# Refining a nanobody against YtxJ

The target was the bacillithiol system redox-active protein YtxJ from an Acidobacteriota bacterium.

Target sequence: MVHRVSNTIVTLLQGPSELMVLDSAEVLEDAIATSEERLVLLFKHSVTCGTSAQAYDELLGHLSTGQHTTQYVIVTVQTHRDLSDAVAARFKVRHETPQTLLIHKGQVVWEASHFSVTAETIKSAIDRYAPNRSMA

Starting nanobody, numbered sequentially along the chain: QVQLVETGGGLVQPGGSLRLSCTASGFIFSFYAMTWYRQAPGKQRELVAVINAGGSKTNYTDSVRGRFTISRDNTKNMVYLQMNSLKPEDTAVYYCNVLFFPSWGQGTQVTVSS

A model of the two together, with the target as the first chain:
């Protein structure tokens, strides 16, 4: 069921500078290094799966809600299975699609998969684990 | 398996029009917003237009707003870019894609002669 796709795209005219496509080992290593300073959210995406398309739309909805200090990274399993496998091995998490991993200081601090991947759960996790979260 | 095939480019005089087409396969087309990008020589690829999955909402970069129209046909897995009032600065290779997908087609060249 698609409930955010029609509205999200109009706010993403330019890809946000904090969002990257994971298409090389160098991007993965850069994302892990960035996680020392700020949160990194990695999204595992399957382009042939309806549940994953819904989660992708939820992620875009989240991205459209304001400025984010979190770096976002998307890996597409159909095109980069080796990188998706490397993520699972590096962080010792079971591979799923759709799947979001929130990474801080080189470790996964939060994971959601399948129907748990929503704009709301992503926002809540980021708010919980963000550095400097005392700045209300 | 994700394939994007762009067509419809060509040489046109300033003030002219072109209609670009994109055929998509290897993913569930009707679930995704589609975008057009362009890349001029020596420049980074830039997003030009976006249309949501259902086709009811669009947005454009300022330099093309009012001149370009993005549309889609979910029954044919196609997205289009109608380009009117073309200017030399619109000269670029044009690509369609889904935002943040890693696969790219060959693109289609649009050349607007001065």
């Amino acid at each position: 069921m698609v409930h955010r796709v029609s509205n999200t795209i109009v706010t993403l005219l330019q890809g946000p500078s904090e969002l990257m496509v994971l298409d090389s080992a160098e991007v993965l290593e850069d994302a892990i290094a960035t996680s020392e300073e700020r949160l990194v959210l990695l999204f595992k995406h399957s382009v042939t799966c309806g549940t994953s398309a819904q989660a992708y739309d939820e992620l875009l909805g989240h991205l459209s809600t304001g400025q984010h200090t979190t770096q976002y990274v998307i890996v597409t399993v159909q095109t980069h299975r080796d990188l998706s496998d490397a993520v699972a091995a590096r962080f010792k998490v079971r591979h799923e699609t759709p799947q979001t991993l929130l990474i801080h200081k080189g470790q996964v601090v939060w994971e959601a998969s399948h129907f748990s991947v929503t704009a709301e759960t992503i926002k809540s996790a980021i708010d919980r684990y963000a550095p400097n979260r005392s700045m209300a | 398996q994700v394939q994007l095939v762009e067509t419809g480019g060509g040489l046109v005089q300033p003030g002219g029009s072109l209609r670009l087409s994109c055929t998509a396969s290897g993913f569930i087309f009707s679930f995704y917003a589609m975008t057009w990008y362009r890349q001029a020589p020596g420049k980074q690829r830039e997003l030009v237009a976006v249309i949501n999955a259902g086709g009811s909402k669009t947005n454009y970069t300022d330099s093309v707003r009012g001149r370009f129209t993005i549309s889609r046909d979910n029954t044919k897995n196609m997205v289009y870019l109608q380009m009117n009032s073309l200017k030399p600065e619109d000269t670029a290779v044009y690509y369609c894609n889904v935002l943040f997908f890693p696969s790219w087609g060959q693109g289609t060249q649009v050349t607007v002669s001065s």

All structures and outcomes here are model predictions, and none has been checked by experiment.

## Across the three CDR loops

The first candidate combined Phe31→Trp + Thr58→Asp + Phe100→Met. The nanobody's Phe31 had rested on target Gly50 and Ala53, Thr58 had grazed target Val10, and Phe100 had lain against target Leu19, Leu60 and Ile74. By the model, this candidate was far less likely to bind. It had no reliable pose, and the loss could not be assigned to any one change.

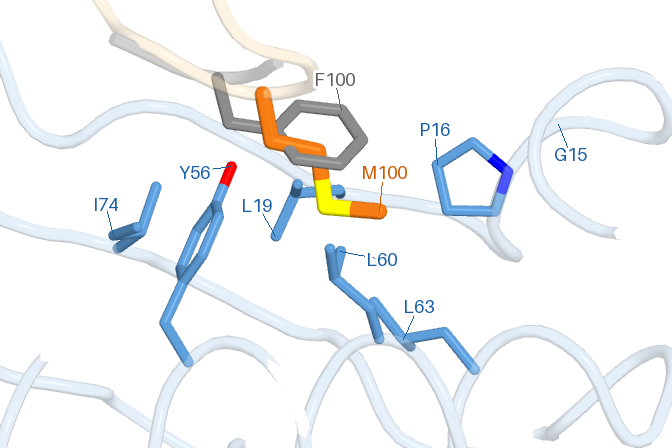
Phe100→Met near target Leu19, Leu60 and Ile74, with the old side chain gray, the new one orange and target residues blue. These views use one predicted model apiece and draw its polar contacts as dashes; the description keeps to bonds found in a majority of the models.

Ser56→Asp altered a CDR2 residue with no lasting target contact. Predicted binding was essentially unchanged, so the starting nanobody remained the working design. The aspartate also found no steady partner, which probably explained why its charge mattered little.

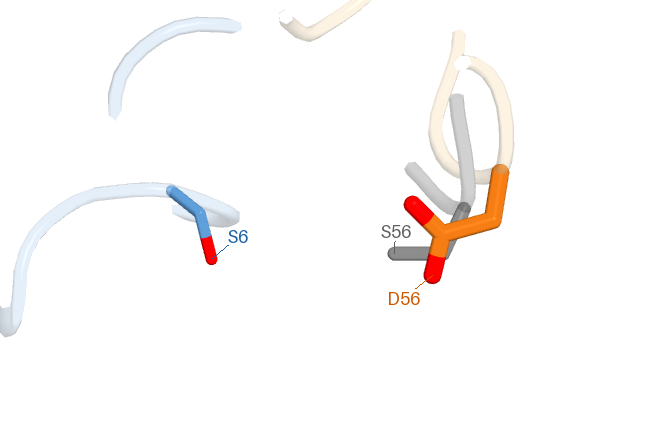
Ser56→Asp near target Ser6.

Ser56→Asp + Lys57→Ile + Asn59→Tyr took in two more CDR2 positions. Lys57 had touched target Asn7, while Asn59 had contacted target Val10 and Leu13 and hydrogen-bonded to the Val10 backbone. The combination was predicted to boost binding and became the working design. In a shifted pose, Ile57 met target His3, and Tyr59 lay against target Val10 and hydrogen-bonded to Gln14. Asp56 still lacked a partner, so the gain probably came from the other two changes.

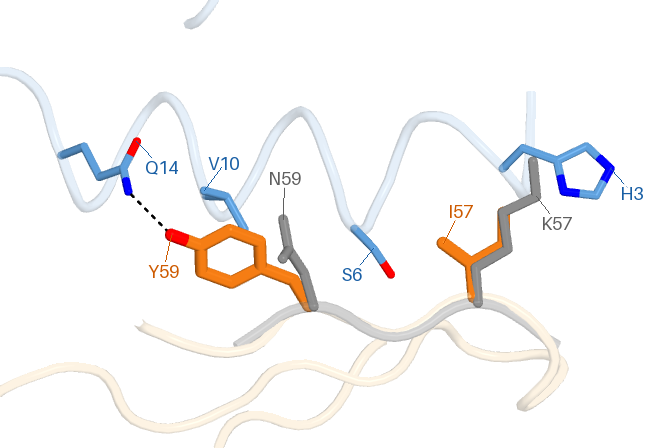
Asn59→Tyr and Lys57→Ile near target His3, Val10 and Gln14, with the old binder laid onto the new pose.

Leu99→Asp replaced a CDR3 residue that sat against target Ile9, Leu12 and Leu13, its backbone hydrogen-bonded to target Tyr56. The change was predicted to diminish binding sharply and was discarded. No dependable pose emerged, probably because a carboxylate would give up its surrounding water and gain nothing among these nonpolar side chains.

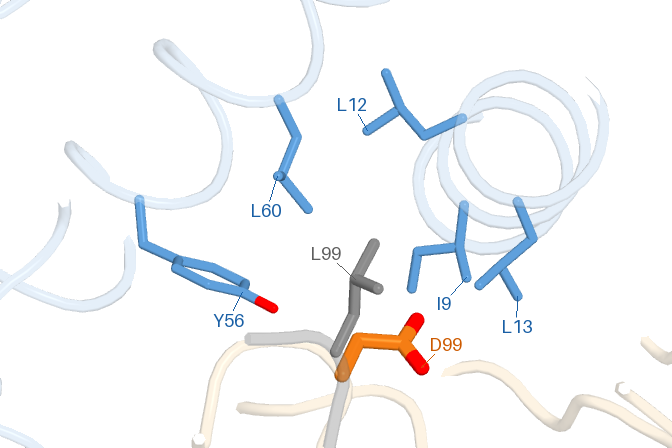
Leu99→Asp near target Ile9, Leu12 and Leu13, with the variant laid onto the earlier design's pose.

## CDR1 and CDR2

Ile28→Ala + Ile57→Lys + Tyr59→Asn shortened a CDR1 side chain and restored two starting residues. Ile28 had touched target Thr48 and formed a backbone-to-backbone hydrogen bond with target Val47. Ile57 had contacted target His3, and Tyr59 target Val10 and Gln14. The model judged this candidate less likely to bind, and it was dropped. The pose shifted, with Lys57 and Asn59 resuming their original contacts. Ala28 kept the isoleucine's partners, which made the CDR2 reversions the likelier cause.

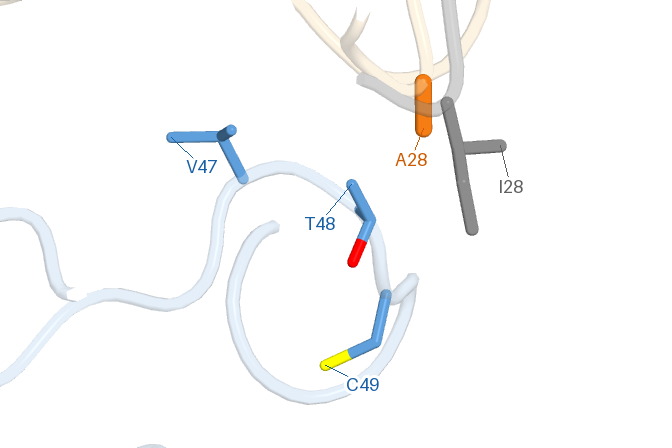
Ile28→Ala beside target Val47, Thr48 and Cys49.

Val50→Ile added a carbon to a side chain touching target Ser6 and Ile9. This was predicted to diminish binding, so the valine stayed. Ile50 reached only target Ile9, and the nanobody's Leu99 lost target Leu13. The extra bulk may have disturbed the fit along the helix in this particular design.

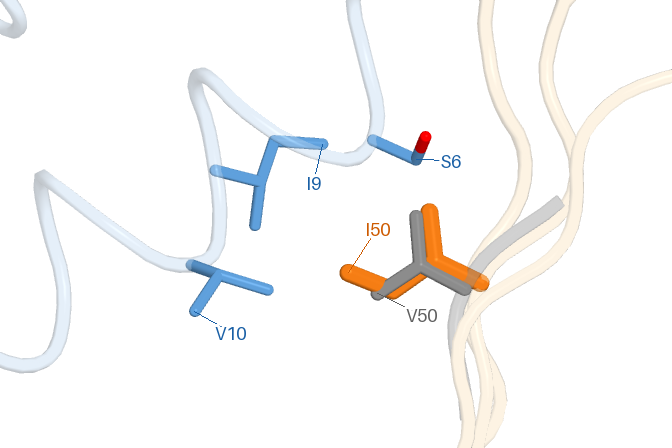
Val50→Ile near target Ser6, Ile9 and Val10.

Asn52→Tyr placed an aromatic ring where the asparagine had only brushed target Val2 and Ser6. The candidate was much less likely to bind, by the model, and was set aside. Its placement was uncertain, but one plausible reading was that the target's N-terminal stretch left too little room for the ring. A lightly contacting position is not necessarily a spacious one.

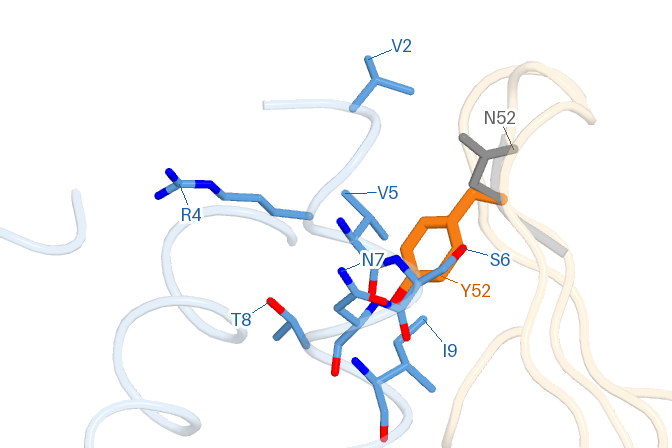
Asn52→Tyr near target Val2 to Ile9, with the variant laid onto the earlier design's pose.

Next came Phe31→Leu + Tyr32→Ser + Val50→Arg. Phe31 had covered target Gly50 and Ala53, and Val50 had touched target Ser6 and Ile9. Tyr32 had hydrogen-bonded to target His45 and leaned on His45, Ala53 and Tyr56. A steep fall in predicted binding ruled the candidate out. The model found no convincing pose, and either removing the rings or bringing a charge near target Ile9 could have been responsible.

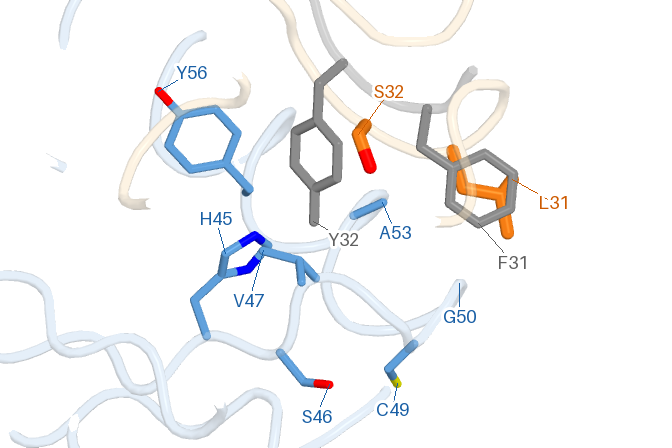
Tyr32→Ser and Phe31→Leu near target His45, Gly50, Ala53 and Tyr56.

## CDR3 and CDR2 along the target's N-terminal helix

Leu99→Pro returned to the residue lying against target Ile9, Leu12 and Leu13. The model rated this candidate more likely to bind, and it became the working design. Pro99 kept target Ile9 and Leu13 and the backbone hydrogen bond to target Tyr56. Its neighbor Phe100 gained target Leu13 but lost Ile74, while Val50 lost target Ile9. Proline is nonpolar and restricts the backbone, so it may have suited this patch while holding CDR3 in a useful shape.

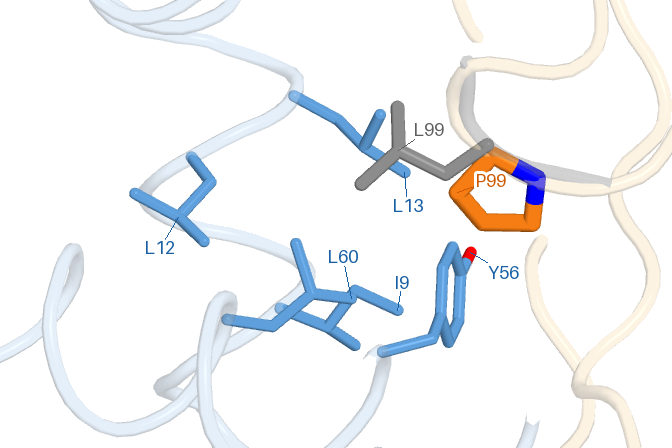
Leu99→Pro near target Ile9, Leu12, Leu13 and Tyr56.

Val50→Ser + Pro99→Tyr + Phe100→Val altered three hydrophobic contacts. Val50 had been touching target Val5 and Val10, Pro99 target Ile9 and Leu13, and Phe100 target Leu13, Leu19 and Leu60. Together the changes were predicted to diminish binding greatly, and none was kept. The pose moved: Ser50 only skimmed target Leu13, Tyr99 hydrogen-bonded to the backbone of target Leu19, and Val100 met target Tyr56 and Ile74. The hydrogen bond to target Tyr56 was gone, and the new contacts apparently could not replace the lost packing on the helix.

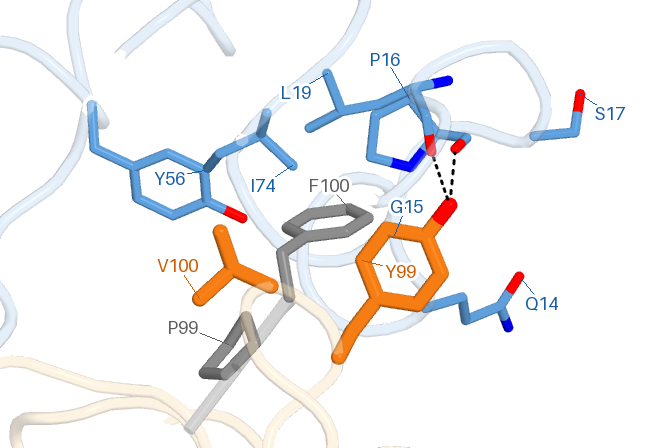
Phe100→Val and Pro99→Tyr near target Leu19, Tyr56 and Ile74.

Val50→Ile was tried again, now alongside Pro99 and with the valine touching target Val5 and Val10. By the model, the candidate was about equally likely to bind, and the working design stood. The nanobody repositioned, bringing Ile50 onto target Ile9 and Leu12, while Pro99 traded target Leu13 for Thr8. Gains and losses seemed to cancel, a reminder that the same change can behave differently once other residues have changed.

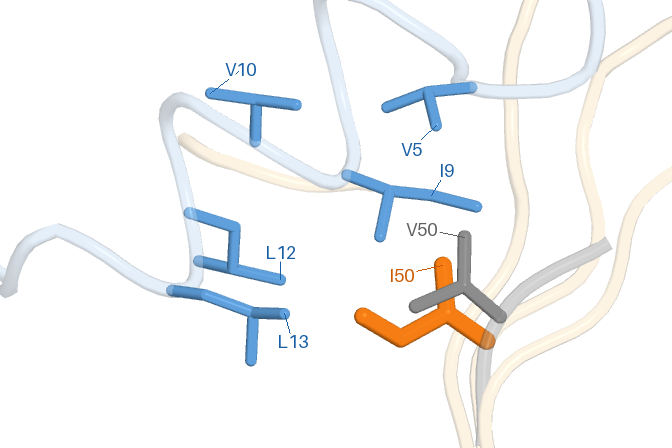
Val50→Ile near target Val5, Ile9, Val10 and Leu12.

## The CDR1 face and CDR2 edge

Phe31→Asn exchanged the ring over target Gly50 and Ala53 for a small amide. This change alone left the nanobody far less likely to bind, by the model, and was rejected. No reliable pose remained. Glycine and alanine leave a flat stretch of helix that a ring can cover well, and a short polar side chain probably could not do the same.

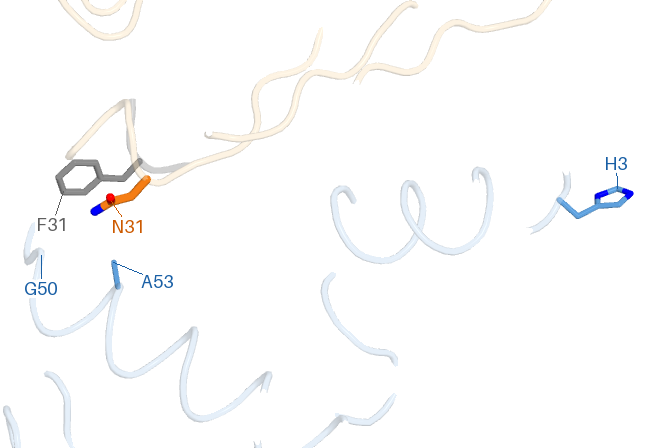
Phe31→Asn near target Gly50 and Ala53.

Tyr32→Arg + Ile51→Lys + Gly54→Arg introduced three positive charges. Tyr32 had engaged target His45, Ala53 and Tyr56, whereas Ile51 and Gly54 had merely grazed target Val5 and Val2, respectively. The set was predicted to diminish binding severely and was not carried forward. With no trustworthy pose, the cause stayed open: it could have been the missing ring, the added charge, or strain within CDR2.

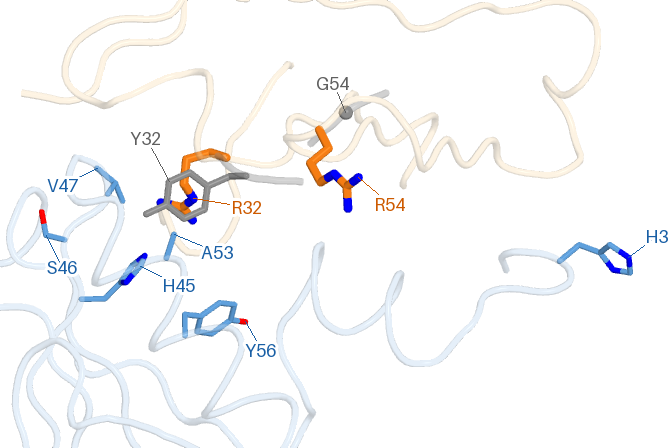
Tyr32→Arg and Gly54→Arg near target His3, His45, Ala53 and Tyr56.

Tyr59→Asn on its own reverted a residue that lay against target Val10 and Gln14 and hydrogen-bonded to the latter. Binding was predicted to diminish, so the tyrosine was retained. Asn59 touched only target Val10, and the nanobody's Phe100 lost target Leu13. This comparison isolated a benefit of Tyr59, probably its longer reach along the helix, and suggested that it had contributed to the earlier CDR2 gain.

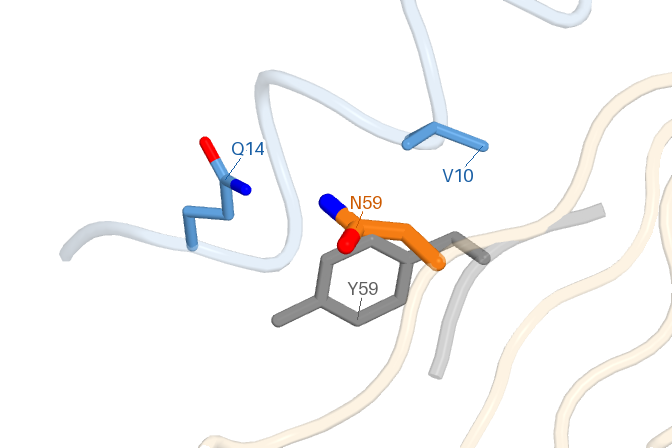
Tyr59→Asn near target Val10 and Gln14.

## The ends of CDR3 and the neighboring loops

Val98→Ile enlarged a residue in only glancing contact with target Tyr56. It was predicted to boost binding and joined the working design. Ile98 itself still hardly reached the target, but the pose shifted. The nanobody's Tyr32 gained target Val47, Ala33 gained target Thr8, and Val50 regained target Ile9, while some other contacts lapsed, including Tyr59's with target Val10. The local contact did not explain the gain, which may have come indirectly from how the loops were seated.

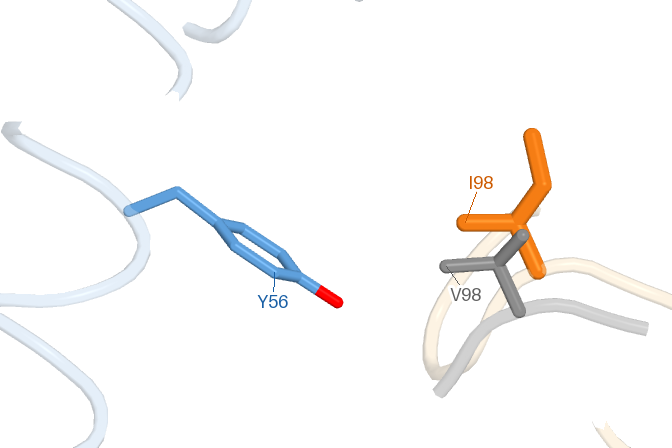
Val98→Ile near target Tyr56.

Pro102→Leu replaced a ring nestled against target Val21, Thr79 and His80. The model found this candidate much less likely to bind, and the proline stayed. Leu102 held only target Val21, and the nanobody's Phe100 lost target Leu60. Leucine is also hydrophobic, so proline's compact shape and backbone restraint were probably what mattered.

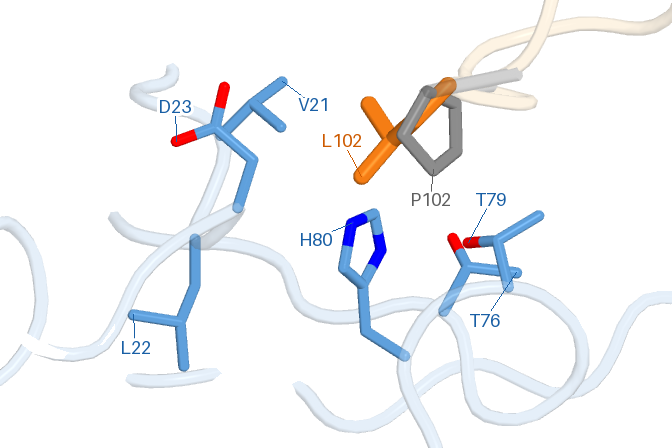
Pro102→Leu near target Val21, Thr79 and His80.

Phe31→Ile + Tyr32→Phe + Ile57→Arg spanned CDR1 and CDR2. Phe31 had covered target Gly50 and Ala53, and Ile57 had rested on target Arg4. Tyr32 had contacted target His45, Val47, Ala53 and Tyr56, hydrogen-bonding to His45. Predicted binding dropped steeply, and the working design was kept. In the altered pose, Ile31 touched only target Ala53, Phe32 lost target Tyr56 and, lacking a hydroxyl, the hydrogen bond, and Arg57 had no steady partner. Lost CDR1 contacts and repulsion from target Arg4 were both plausible causes, but could not be separated.

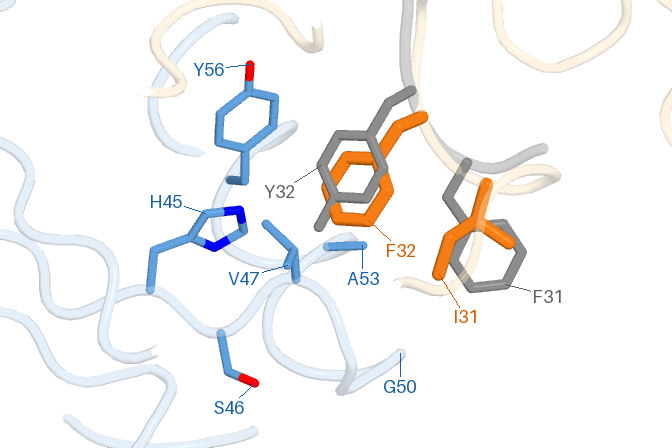
Tyr32→Phe and Phe31→Ile near target His45, Val47, Gly50, Ala53 and Tyr56.

## The interface as a whole

The best design carried Ser56→Asp + Lys57→Ile + Asn59→Tyr + Val98→Ile + Leu99→Pro. By the model, it was far more likely to bind than the starting nanobody, and its interface was predicted with confidence.

Final sequence: QVQLVETGGGLVQPGGSLRLSCTASGFIFSFYAMTWYRQAPGKQRELVAVINAGGDITYYTDSVRGRFTISRDNTKNMVYLQMNSLKPEDTAVYYCNIPFFPSWGQGTQVTVSS

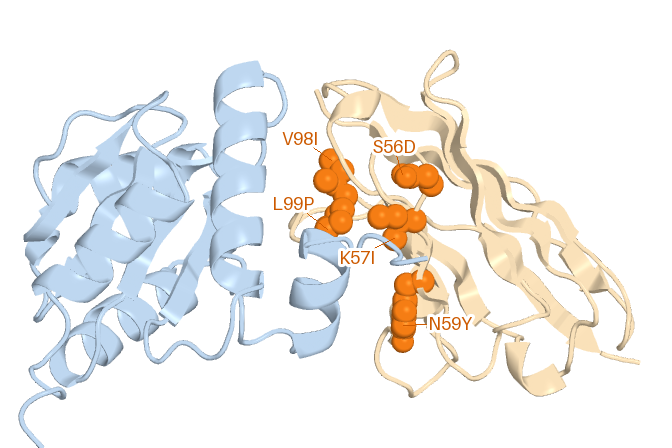
The final complex, with the target pale blue, the binder pale orange and side chains that differ from the start as orange spheres.

In CDR1, the predictions favored aromatic cover: Phe31 over target Gly50 and Ala53, and Tyr32 against target His45, Val47 and Tyr56, with a hydrogen bond to His45. Tyr32 was never changed alone, so its importance was less certain. The backbone at position 28 paired with target Val47 whether the side chain was isoleucine or alanine.

In CDR3, they favored a nonpolar, constrained loop. Ile98 appeared to help indirectly, and Pro99 ended against target Thr8 and Leu12, still hydrogen-bonded to target Tyr56. Phe100, also never changed alone, lay among target Thr11, Leu12, Leu19 and Leu60. Phe101 contacted target Val47, Thr76 and Thr79, and Pro102 fitted against target Val21, Thr79 and His80.

In CDR2, they favored a modest hydrophobic residue at position 50 and tyrosine at 59, both facing the helix around target Ile9. Ile57 rested on target Arg4. Asp56 formed a salt bridge with that arginine in the final model, although it had made little difference when tried alone.

The predictions argued against a negative charge at nanobody position 99, a small polar residue at 31, a bulky ring at 52 and leucine in place of Pro102. Overall, they favored keeping the aromatic contacts and fitting compact, nonpolar side chains against the target's N-terminal helix.